# Fitting a nanobody to a helix and a strand on a Streptomyces hydrolase

A helix lying beside a β-strand poses a mixed chemical problem. At this site on an alpha/beta fold hydrolase from *Streptomyces*, the helix presents charged and small nonpolar side chains, while the strand offers backbone groups for hydrogen bonding. A nanobody has to accommodate them all at once. The structures and binding effects reported here are predictions, not measurements.

Target sequence: MAALELSIWASLGRTAPGGELIETMVAENAVRRIAAESLLAHFPDRDAASRLREIAVPVLVVHGDQDHPEIAAIADRLVADLPDAHGVVVPAADHYLPLRSPERLVDLLLGHLA

Starting nanobody: QVQLQESGGGLVQAGGSLRLSCAASGRTSSLYAMGWFRQAPGKEREFVAAIILRSGSTKYVDSVKGRFTISRDNSKNTVYLEMNSLKPEDTAVYYCGAIDPTIYHLRDERYYDYWGQGTQVTVSS

A model of the two together, with the target as the first chain:
């Protein structure tokens, strides 16, 4: 499970920035998920995707250029459907963008909040 | 290094239709989105419609929803704006714009990196 999860979501691998920490996190999370598997999920009555037009504040949408194609599709949908959103594609980042490019992410957040 | 060329403008009676085209050439493989803005005499340029090239997701200004349709043909690096049920208030110069993938906002002209020279659309009453 951990190896498959890494191959899907951490496509830049161990040798790219943050790789050792990502591997440690995924291994730790796999243990926690086994322990928590008996917990029931609760789904809201209203699908959030159908309510994007209600979000009136400015939204920043950030994803990596090496993330899974489904993540890029979600980002595109958010930028299109949200009333006031702008997006950023971060080069050389996969799904673990905060660990691959932490300084870039901080810069983006500070720019958004200013 | 992207060039945009609009075509398809002209004079049409109210209630009529036009189809605008915007062909992109040059280093087009990195483009994220393309869109249409319009500017009537004495007014600011306003957003009309945009399409994200990889997904086909679209955004429209409320005043054209149901009347205008934006579409793409990625094999030709071309975006189209089909304009139906045209009204005199749609009269404007229509500009095609394109967004590089780094930072993008579909409705905000300041995020568009490339622009065409515009094509005139005139709707007579």
């Amino acid at each position: 499970m951990a190896a498959l999860e890494l191959s899907i979501w951490a496509s830049l691998g161990r040798t790219a920035p943050g790789g050792e920490l990502i591997e440690t996190m995924v291994a730790e999370n796999a243990v926690r998920r086994i322990a928590a598997e008996s917990l029931l999920a609760h789904f809201p009555d209203r699908d959030a995707a159908s309510r994007l037009r209600e979000i009136a504040v400015p939204v920043l949408v950030v994803h990596g250029d090496q993330d899974h194609p489904e993540i890029a599709a979600i980002a595109d949908r958010l930028v299109a459907d949200l009333p006031d959103a702008h997006g950023v594609v971060v080069p050389a980042a996969d799904h673990y963008l905060p660990l691959r490019s932490p300084e870039r992410l901080v810069d983006l957040l500070l720019g958004h909040l200013a | 290094q992207v060039q945009l060329q609009e075509s398809g403008g002209g004079l049409v009676q109210a209630g009529g239709s036009l189809r605008l085209s915007c062909a992109a050439s040059g280093r087009t493989s990195s483009l994220y989105a393309m869109g249409w803005f319009r500017q009537a005499p004495g007014k600011e340029r306003e957003f009309v419609a945009a399409i994200i090239l990889r997904s086909g997701s679209t955004k429209y200004v409320d005043s054209v929803k149901g009347r205008f349709t934006i579409s793409r043909d990625n094999s030709k690096n071309t975006v189209y704006l089909e304009m139906n049920s045209l009204k005199p208030e749609d009269t404007a110069v229509y500009y095609c714009g394109a967004i590089d993938p780094t930072i993008y906002h579909l409705r905000d002209e300041r995020y568009y990196d490339y622009w065409g020279q515009g094509t005139q659309v005139t709707v007579s009453s």

Residues are numbered sequentially along each chain, without an antibody numbering scheme. In the starting design, which is the first running best, the binder's CDR1 and CDR2 loops gather around target Asp76 on the helix. CDR3 follows the target strand from Asp84 to Val89 and also reaches the helix at Val79 and Ala80.

## Trial 1

What is the expected binding outcome of p.Arg54Val, p.Tyr104Leu and p.Leu106Gly together?

Probably greatly diminished binding. Binder Arg54 forms a salt bridge with target Asp76, while binder Tyr104 and Leu106 both rest against target Val79. The variant cannot be placed reliably, but removing a charge and shrinking the nonpolar cover plausibly loosens its hold on the helix.

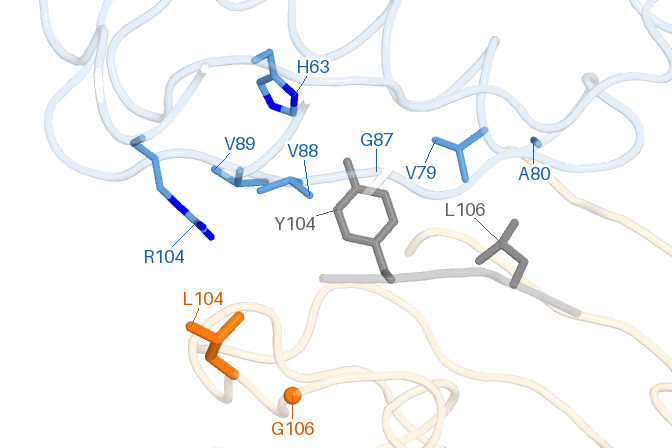
p.Tyr104Leu and p.Leu106Gly are overlaid on the earlier pose near target Val79, Ala80 and Gly87, with old side chains gray, new ones orange and target residues blue. Throughout, dashed lines are the polar contacts of just the one model drawn; the text counts only contacts that most of the models share.

## Trial 2

What would you expect p.Tyr32Pro, p.Ser57His and p.Tyr104Asn to do to binding strength, if anything?

Probably weaken it. Binder Tyr32 hydrogen-bonds to target Asp76, which proline's side chain cannot do, and asparagine lacks the ring that binder Tyr104 lays against target Val79 and Val89. Binder Ser57 only grazes the helix. The new contacts are uncertain, and no single substitution can be blamed.

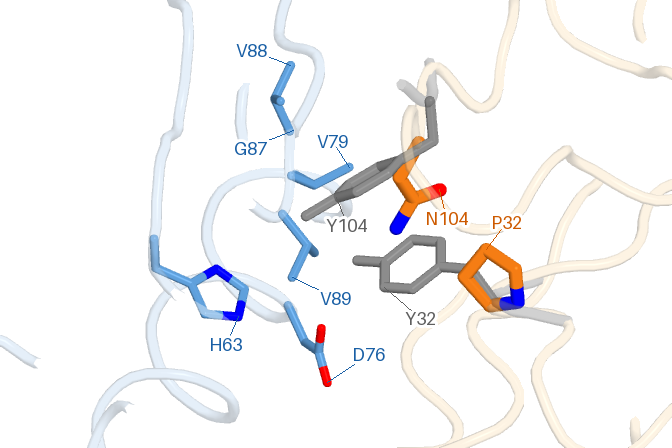
p.Tyr104Asn and p.Tyr32Pro are shown with target His63, Asp76, Val79 and Val89.

## Trial 3

Is the combination of p.Lys59Leu, p.Thr102Met and p.Tyr104Gln a predicted upgrade over the running best for binding?

No, it is a predicted downgrade. Binder Lys59 hydrogen-bonds to the backbone of target Ala80 and Leu82, and leucine has no side-chain donor. The other substitutions alter residues that pair with the target strand. Either change could be costly, though no dependable pose shows which.

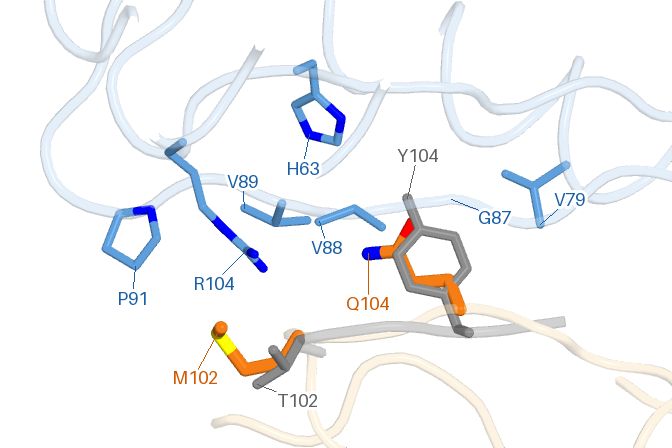
p.Tyr104Gln and p.Thr102Met appear with target Val79, Gly87 and Val89.

## Trial 4

Does the p.Ile52Lys variant represent an improvement in predicted binding?

No, a regression. Binder Ile52 lies against target Asp76, so a lysine might seem to offer a salt bridge, but no trustworthy arrangement emerges. The position may be too enclosed to repay the cost of stripping water from a charge.

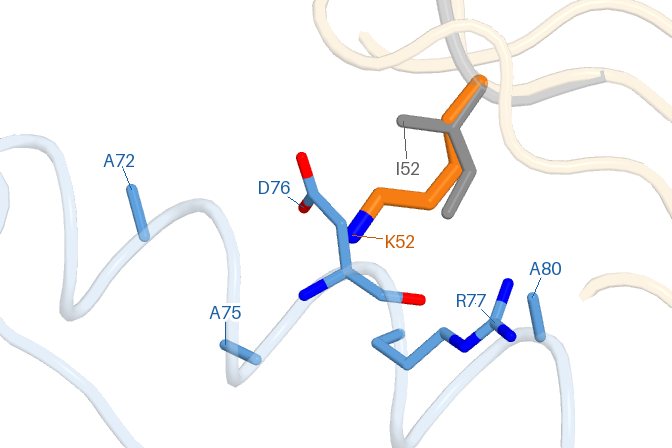
p.Ile52Lys is laid onto the earlier pose beside target Asp76, Arg77 and Ala80.

## Trial 5

What is the expected binding outcome of p.Leu106Tyr?

Probably diminished binding. Binder Leu106 covers target Val79 and Ala80, a small nonpolar patch suited to an aliphatic side chain. Tyrosine's placement is unresolved, but its rigid ring and hydroxyl may be too long or too polar here.

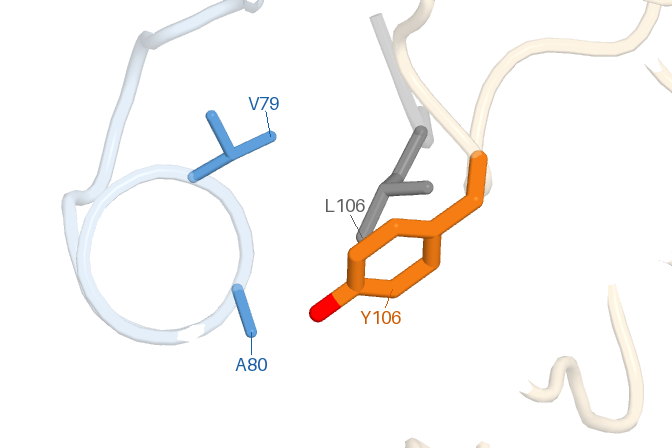
p.Leu106Tyr is shown with target Val79 and Ala80.

## Trial 6

How would you expect p.Ser55Thr, p.Ile103Met and p.Tyr104Asp to affect binding strength?

They probably weaken it greatly. Binder Ser55 touches target Asp76, binder Ile103 meets target Val88, and binder Tyr104 spans helix and strand. Putting a carboxylate among the target's valines is a likely penalty, though the combined changes and an uncertain pose leave the cause open.

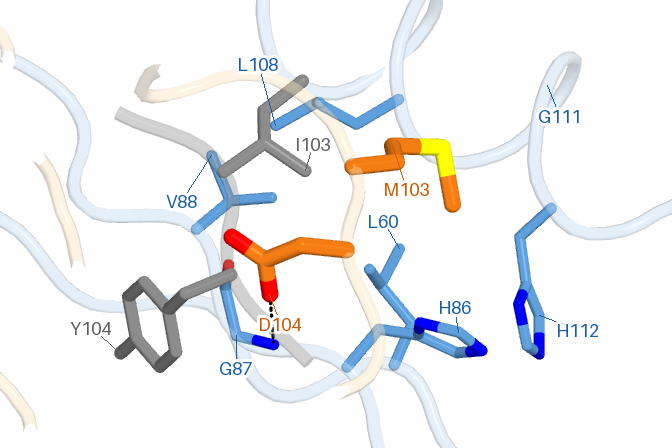
p.Tyr104Asp and p.Ile103Met appear with target His86, Gly87 and Val88.

## Trial 7

Is p.Thr102Gly a predicted upgrade over the running best for binding?

Yes, it is a predicted upgrade, and it becomes the running best. The hydrogen bond to target Val89 joins backbone to backbone, so it survives the loss of the side chain. Binder Ser55 gains a hydrogen bond to target Asp76, and binder Tyr111 now touches and hydrogen-bonds to target His86. Glycine's small size and flexibility may let the nanobody settle more closely.

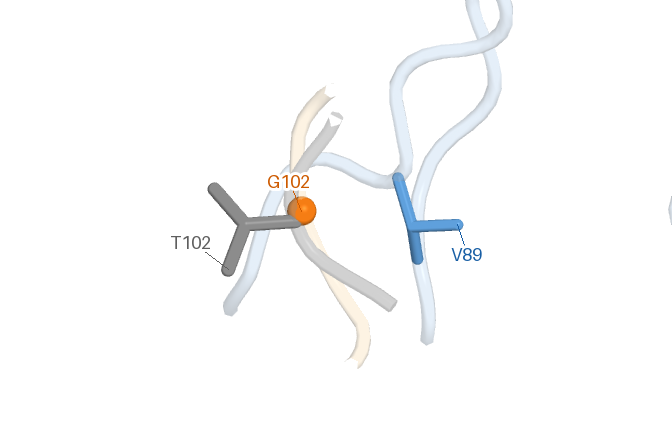
p.Thr102Gly is shown beside target Val89.

## Trial 8

Does the p.Ser57Thr variant improve predicted binding?

No, it is a regression. Serine brushes target Asp76, Arg77 and Ala80, and threonine keeps only the faint contacts with Asp76 and Ala80. Binder Arg54 and Ser55 also lose their packing against target Asp76, suggesting that the branched side chain nudges CDR2 out of place.

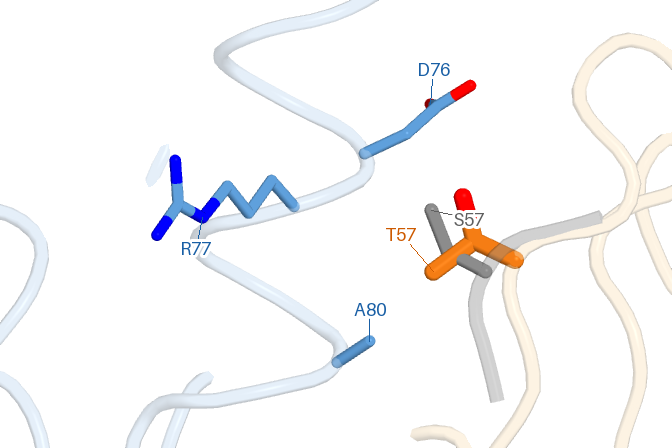
p.Ser57Thr appears with target Asp76, Arg77 and Ala80.

## Trial 9

What is the expected binding outcome of p.Gly102Tyr, p.Ile103Tyr and p.His105Ser?

Probably diminished binding. Binder His105 hydrogen-bonds to target Asp84 and the backbone of Ala85, which serine may be too short to reach. The new rings could also crowd the approach to target Val88 and Val89, although the variant's geometry is unsettled.

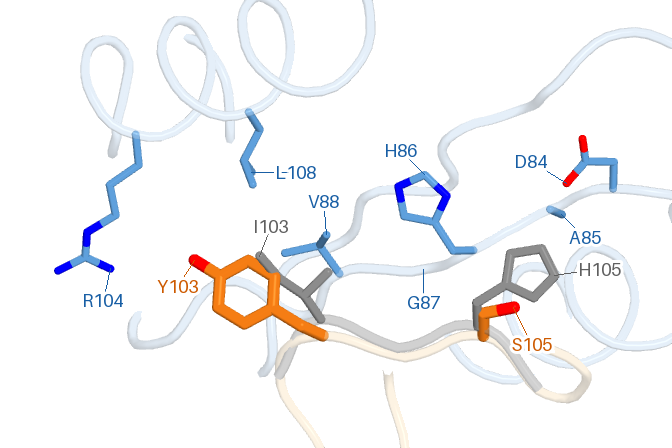
p.His105Ser and p.Ile103Tyr are shown with target Asp84 through Val88.

## Trial 10

What would you expect p.Lys59Arg, p.Gly102Arg and p.Tyr111Thr to do to binding strength?

Probably weaken it sharply. No reliable pose shows whether arginine can reproduce binder Lys59's bonds to the target backbone. Added bulk at binder position 102 and loss of the ring against target His86 may undo the gains of trial 7.

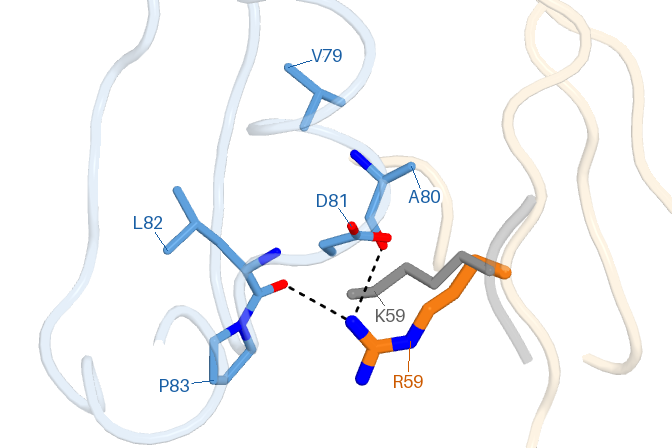
p.Lys59Arg appears with target Val79 through Pro83.

## Trial 11

Is p.Ile103Val a predicted upgrade for binding?

No, it is a predicted sideways move, and the running best keeps isoleucine. Both branched, nonpolar side chains rest on target Val88, so isoleucine's extra carbon appears dispensable.

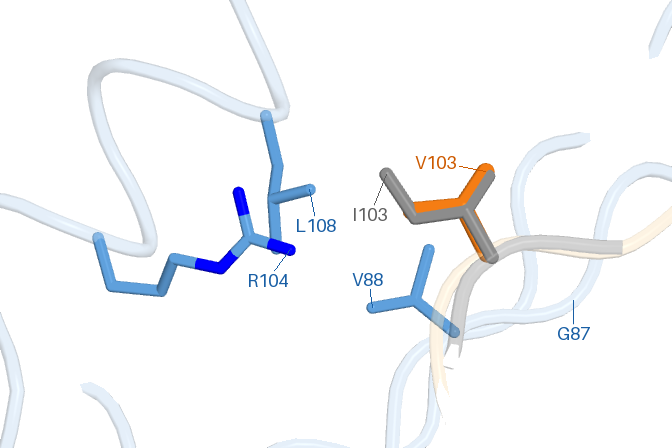
p.Ile103Val is shown with target Gly87, Val88, Arg104 and Leu108.

## Trial 12

Does the variant with p.Arg54Asn, p.Ser55Tyr and p.Ser57Lys improve predicted binding?

No, it is a large regression. Target Asp76 receives a salt bridge from binder Arg54 and a hydrogen bond from binder Ser55. Asparagine removes the charge, and tyrosine may not fit where serine does. The new lysine apparently fails to compensate, though its position, like the others, is unclear.

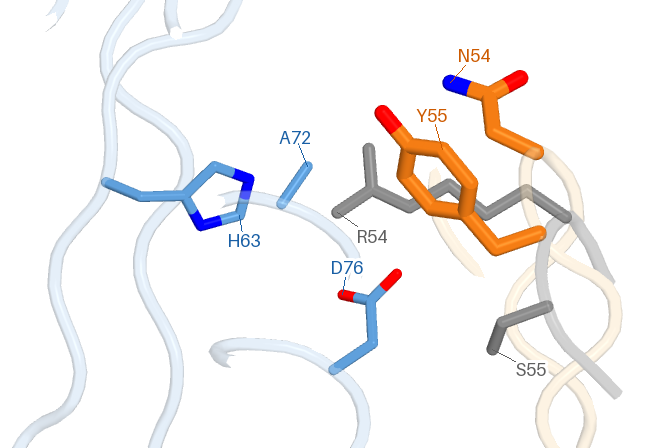
p.Ser55Tyr and p.Arg54Asn appear with target His63, Ala72 and Asp76.

## Trial 13

What is the expected binding outcome of p.Ile52Phe, p.His105Asn and p.Tyr111Phe?

Probably improved binding, and all three enter the running best. Binder Phe52 keeps the contact with target Asp76 and extends to Val79. Binder Asn105 loses the hydrogen bond to target Asp84 but retains the one to Ala85's backbone. Binder Phe111 stays against target His86 without tyrosine's hydrogen bond.

Elsewhere, binder Tyr32 gains a hydrogen bond to target His63, while binder Arg54 loses its own, along with its packing on the helix. Better nonpolar contact may outweigh these losses, but the credit cannot be divided.

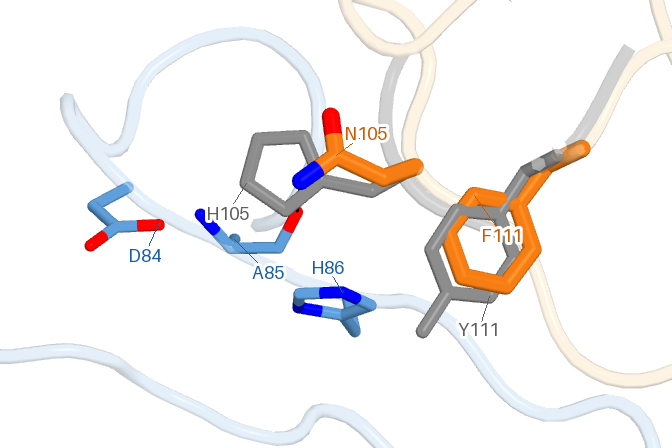
p.His105Asn and p.Tyr111Phe are shown with target Asp84, Ala85 and His86.

## Trial 14

How would you expect p.Tyr32Phe, p.Tyr104Phe and p.Leu106Ala to affect binding strength?

They probably weaken it greatly. Phenylalanine lacks the hydroxyl that lets binder Tyr32 hydrogen-bond to target His63 and Asp76, and alanine offers target Val79 less surface than leucine. Binder position 104 loses its hydroxyl too. With no convincing model of the complex, any of these could be responsible.

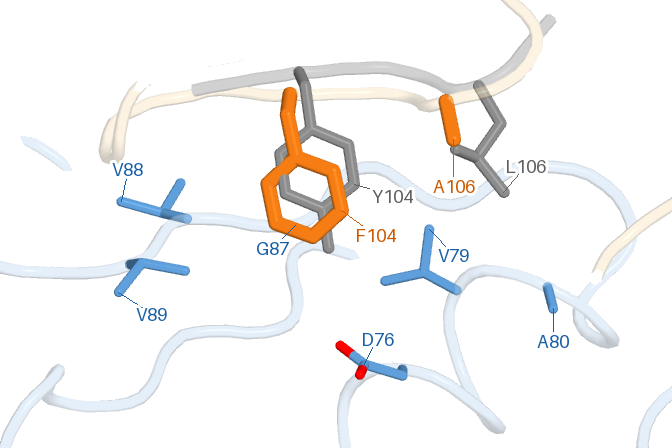
p.Tyr104Phe and p.Leu106Ala appear with target Val79, Ala80 and Gly87.

## Trial 15

Are p.Gly102Ile, p.Ile103Leu and p.Tyr104Phe together a predicted upgrade for binding?

No, they are a steep predicted downgrade. This stretch of the binder runs along target Val89, Val88 and Gly87, with backbone hydrogen bonds at either end. Its new arrangement is uncertain, but replacing glycine with a bulky, branched residue while reshaping its neighbors may disrupt the pairing.

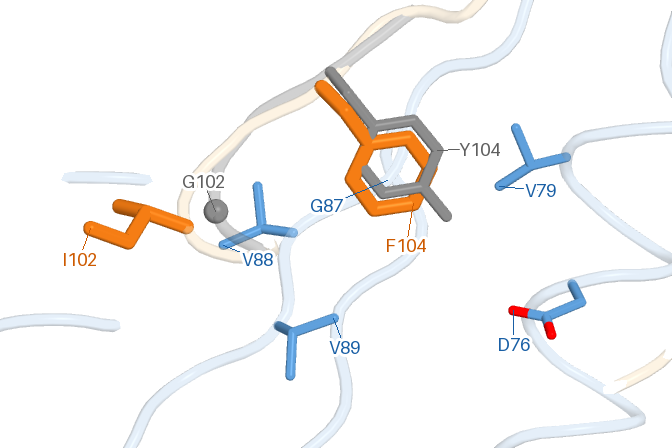
p.Tyr104Phe and p.Gly102Ile are shown with target Val79, Gly87 and Val89.

## Trial 16

Does the variant with p.Ser57Pro, p.Asp100Leu and p.Ile103Val improve predicted binding?

Yes, it is an improvement, and all three are carried forward. Binder Pro57 lies against target Asp76 and Arg77, where serine packed only against Asp76. Binder Val103 still meets target Val88, and neither residue at binder position 100 makes lasting target contact. Since p.Ile103Val alone is neutral in trial 11, the gain more likely involves the other substitutions, perhaps through packing or loop shape.

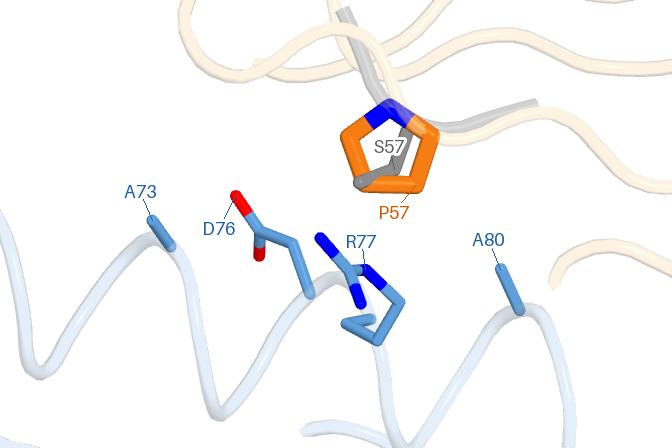
p.Ser57Pro appears with target Ala73, Asp76, Arg77 and Ala80.

## Trial 17

What is the expected binding outcome of p.Tyr104Asp alone?

Probably greatly diminished binding. Aspartate keeps the backbone hydrogen bond with target Gly87 but loses tyrosine's contact with target Val79. The binder also loses hydrogen bonds from Tyr32 to target His63 and from Asn105 to target Ala85, plus Pro101's contact with target Val89. The ring seems to brace the surrounding interface in a way that a short, charged side chain cannot.

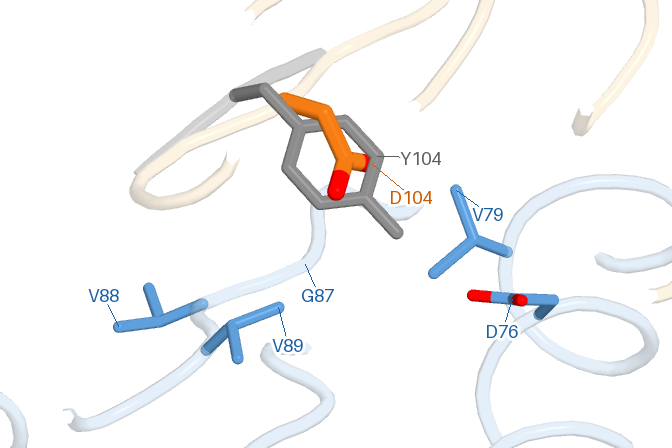
p.Tyr104Asp is shown with target Asp76, Val79, Gly87 and Val89.

## Trial 18

What would you expect p.Asp113Asn to do to binding strength, if anything?

Probably nothing, and the running best stands. Neither side chain at this binder position consistently reaches the target, which may be why removing the charge matters so little.

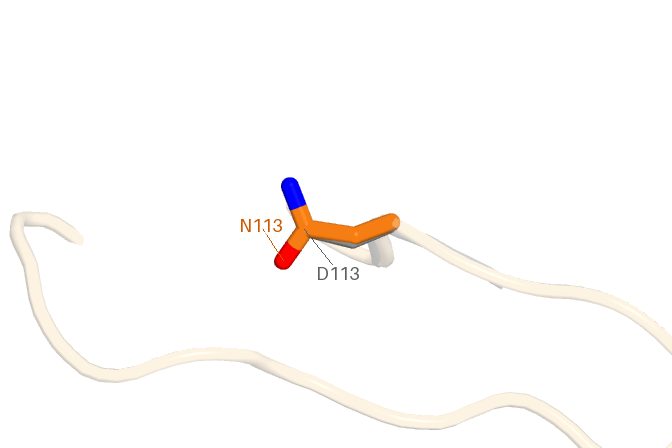
p.Asp113Asn is shown with no target residue near enough to draw.

## The resulting design

The overall best comes from trial 16 and carries p.Ile52Phe, p.Ser57Pro, p.Asp100Leu, p.Thr102Gly, p.Ile103Val, p.His105Asn and p.Tyr111Phe. It is predicted to bind far better than the starting design, with moderate confidence in the modelled interface.

Final nanobody: QVQLQESGGGLVQAGGSLRLSCAASGRTSSLYAMGWFRQAPGKEREFVAAIFLRSGPTKYVDSVKGRFTISRDNSKNTVYLEMNSLKPEDTAVYYCGAILPGVYNLRDERFYDYWGQGTQVTVSS

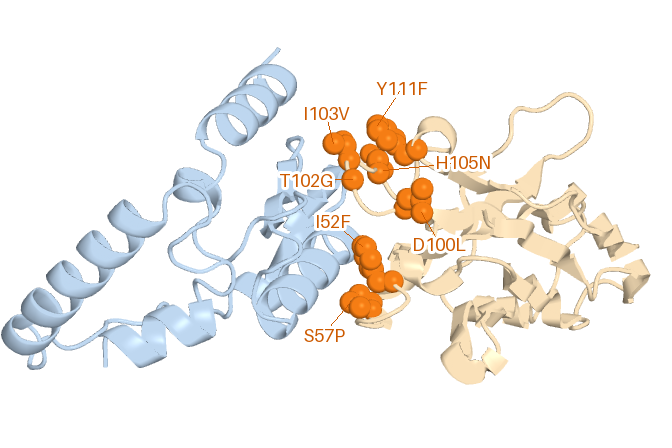
The whole final complex shows the target in pale blue and the binder in pale orange, with side chains that differ from the start as orange spheres.

## What this target wants from a binder

Along the strand, the predictions favor backbone pairing of binder Gly102 and Tyr104 with target Val89 and Gly87, with the tyrosine ring reaching target Val79. Valine or isoleucine at binder position 103 suits target Val88, while binder Asn105 and an aromatic ring at 111 cover target His86.

On the helix, they favor hydroxyl groups from binder Tyr32 and Ser55 for target Asp76, nonpolar packing from binder Phe52, Pro57 and Leu106, and binder Lys59 as a donor to the target backbone. Most of these preferences rest on modelled contacts and combined substitutions, so they are less certain.

Single substitutions in the binder argue against lysine at 52, threonine at 57, aspartate at 104 and tyrosine at 106, and combined ones suggest avoiding bulk at 102. Overall, the predictions favor leaving room for the backbones to pair, covering target Val79 with nonpolar surface, and offering target Asp76 well-placed hydrogen bonds.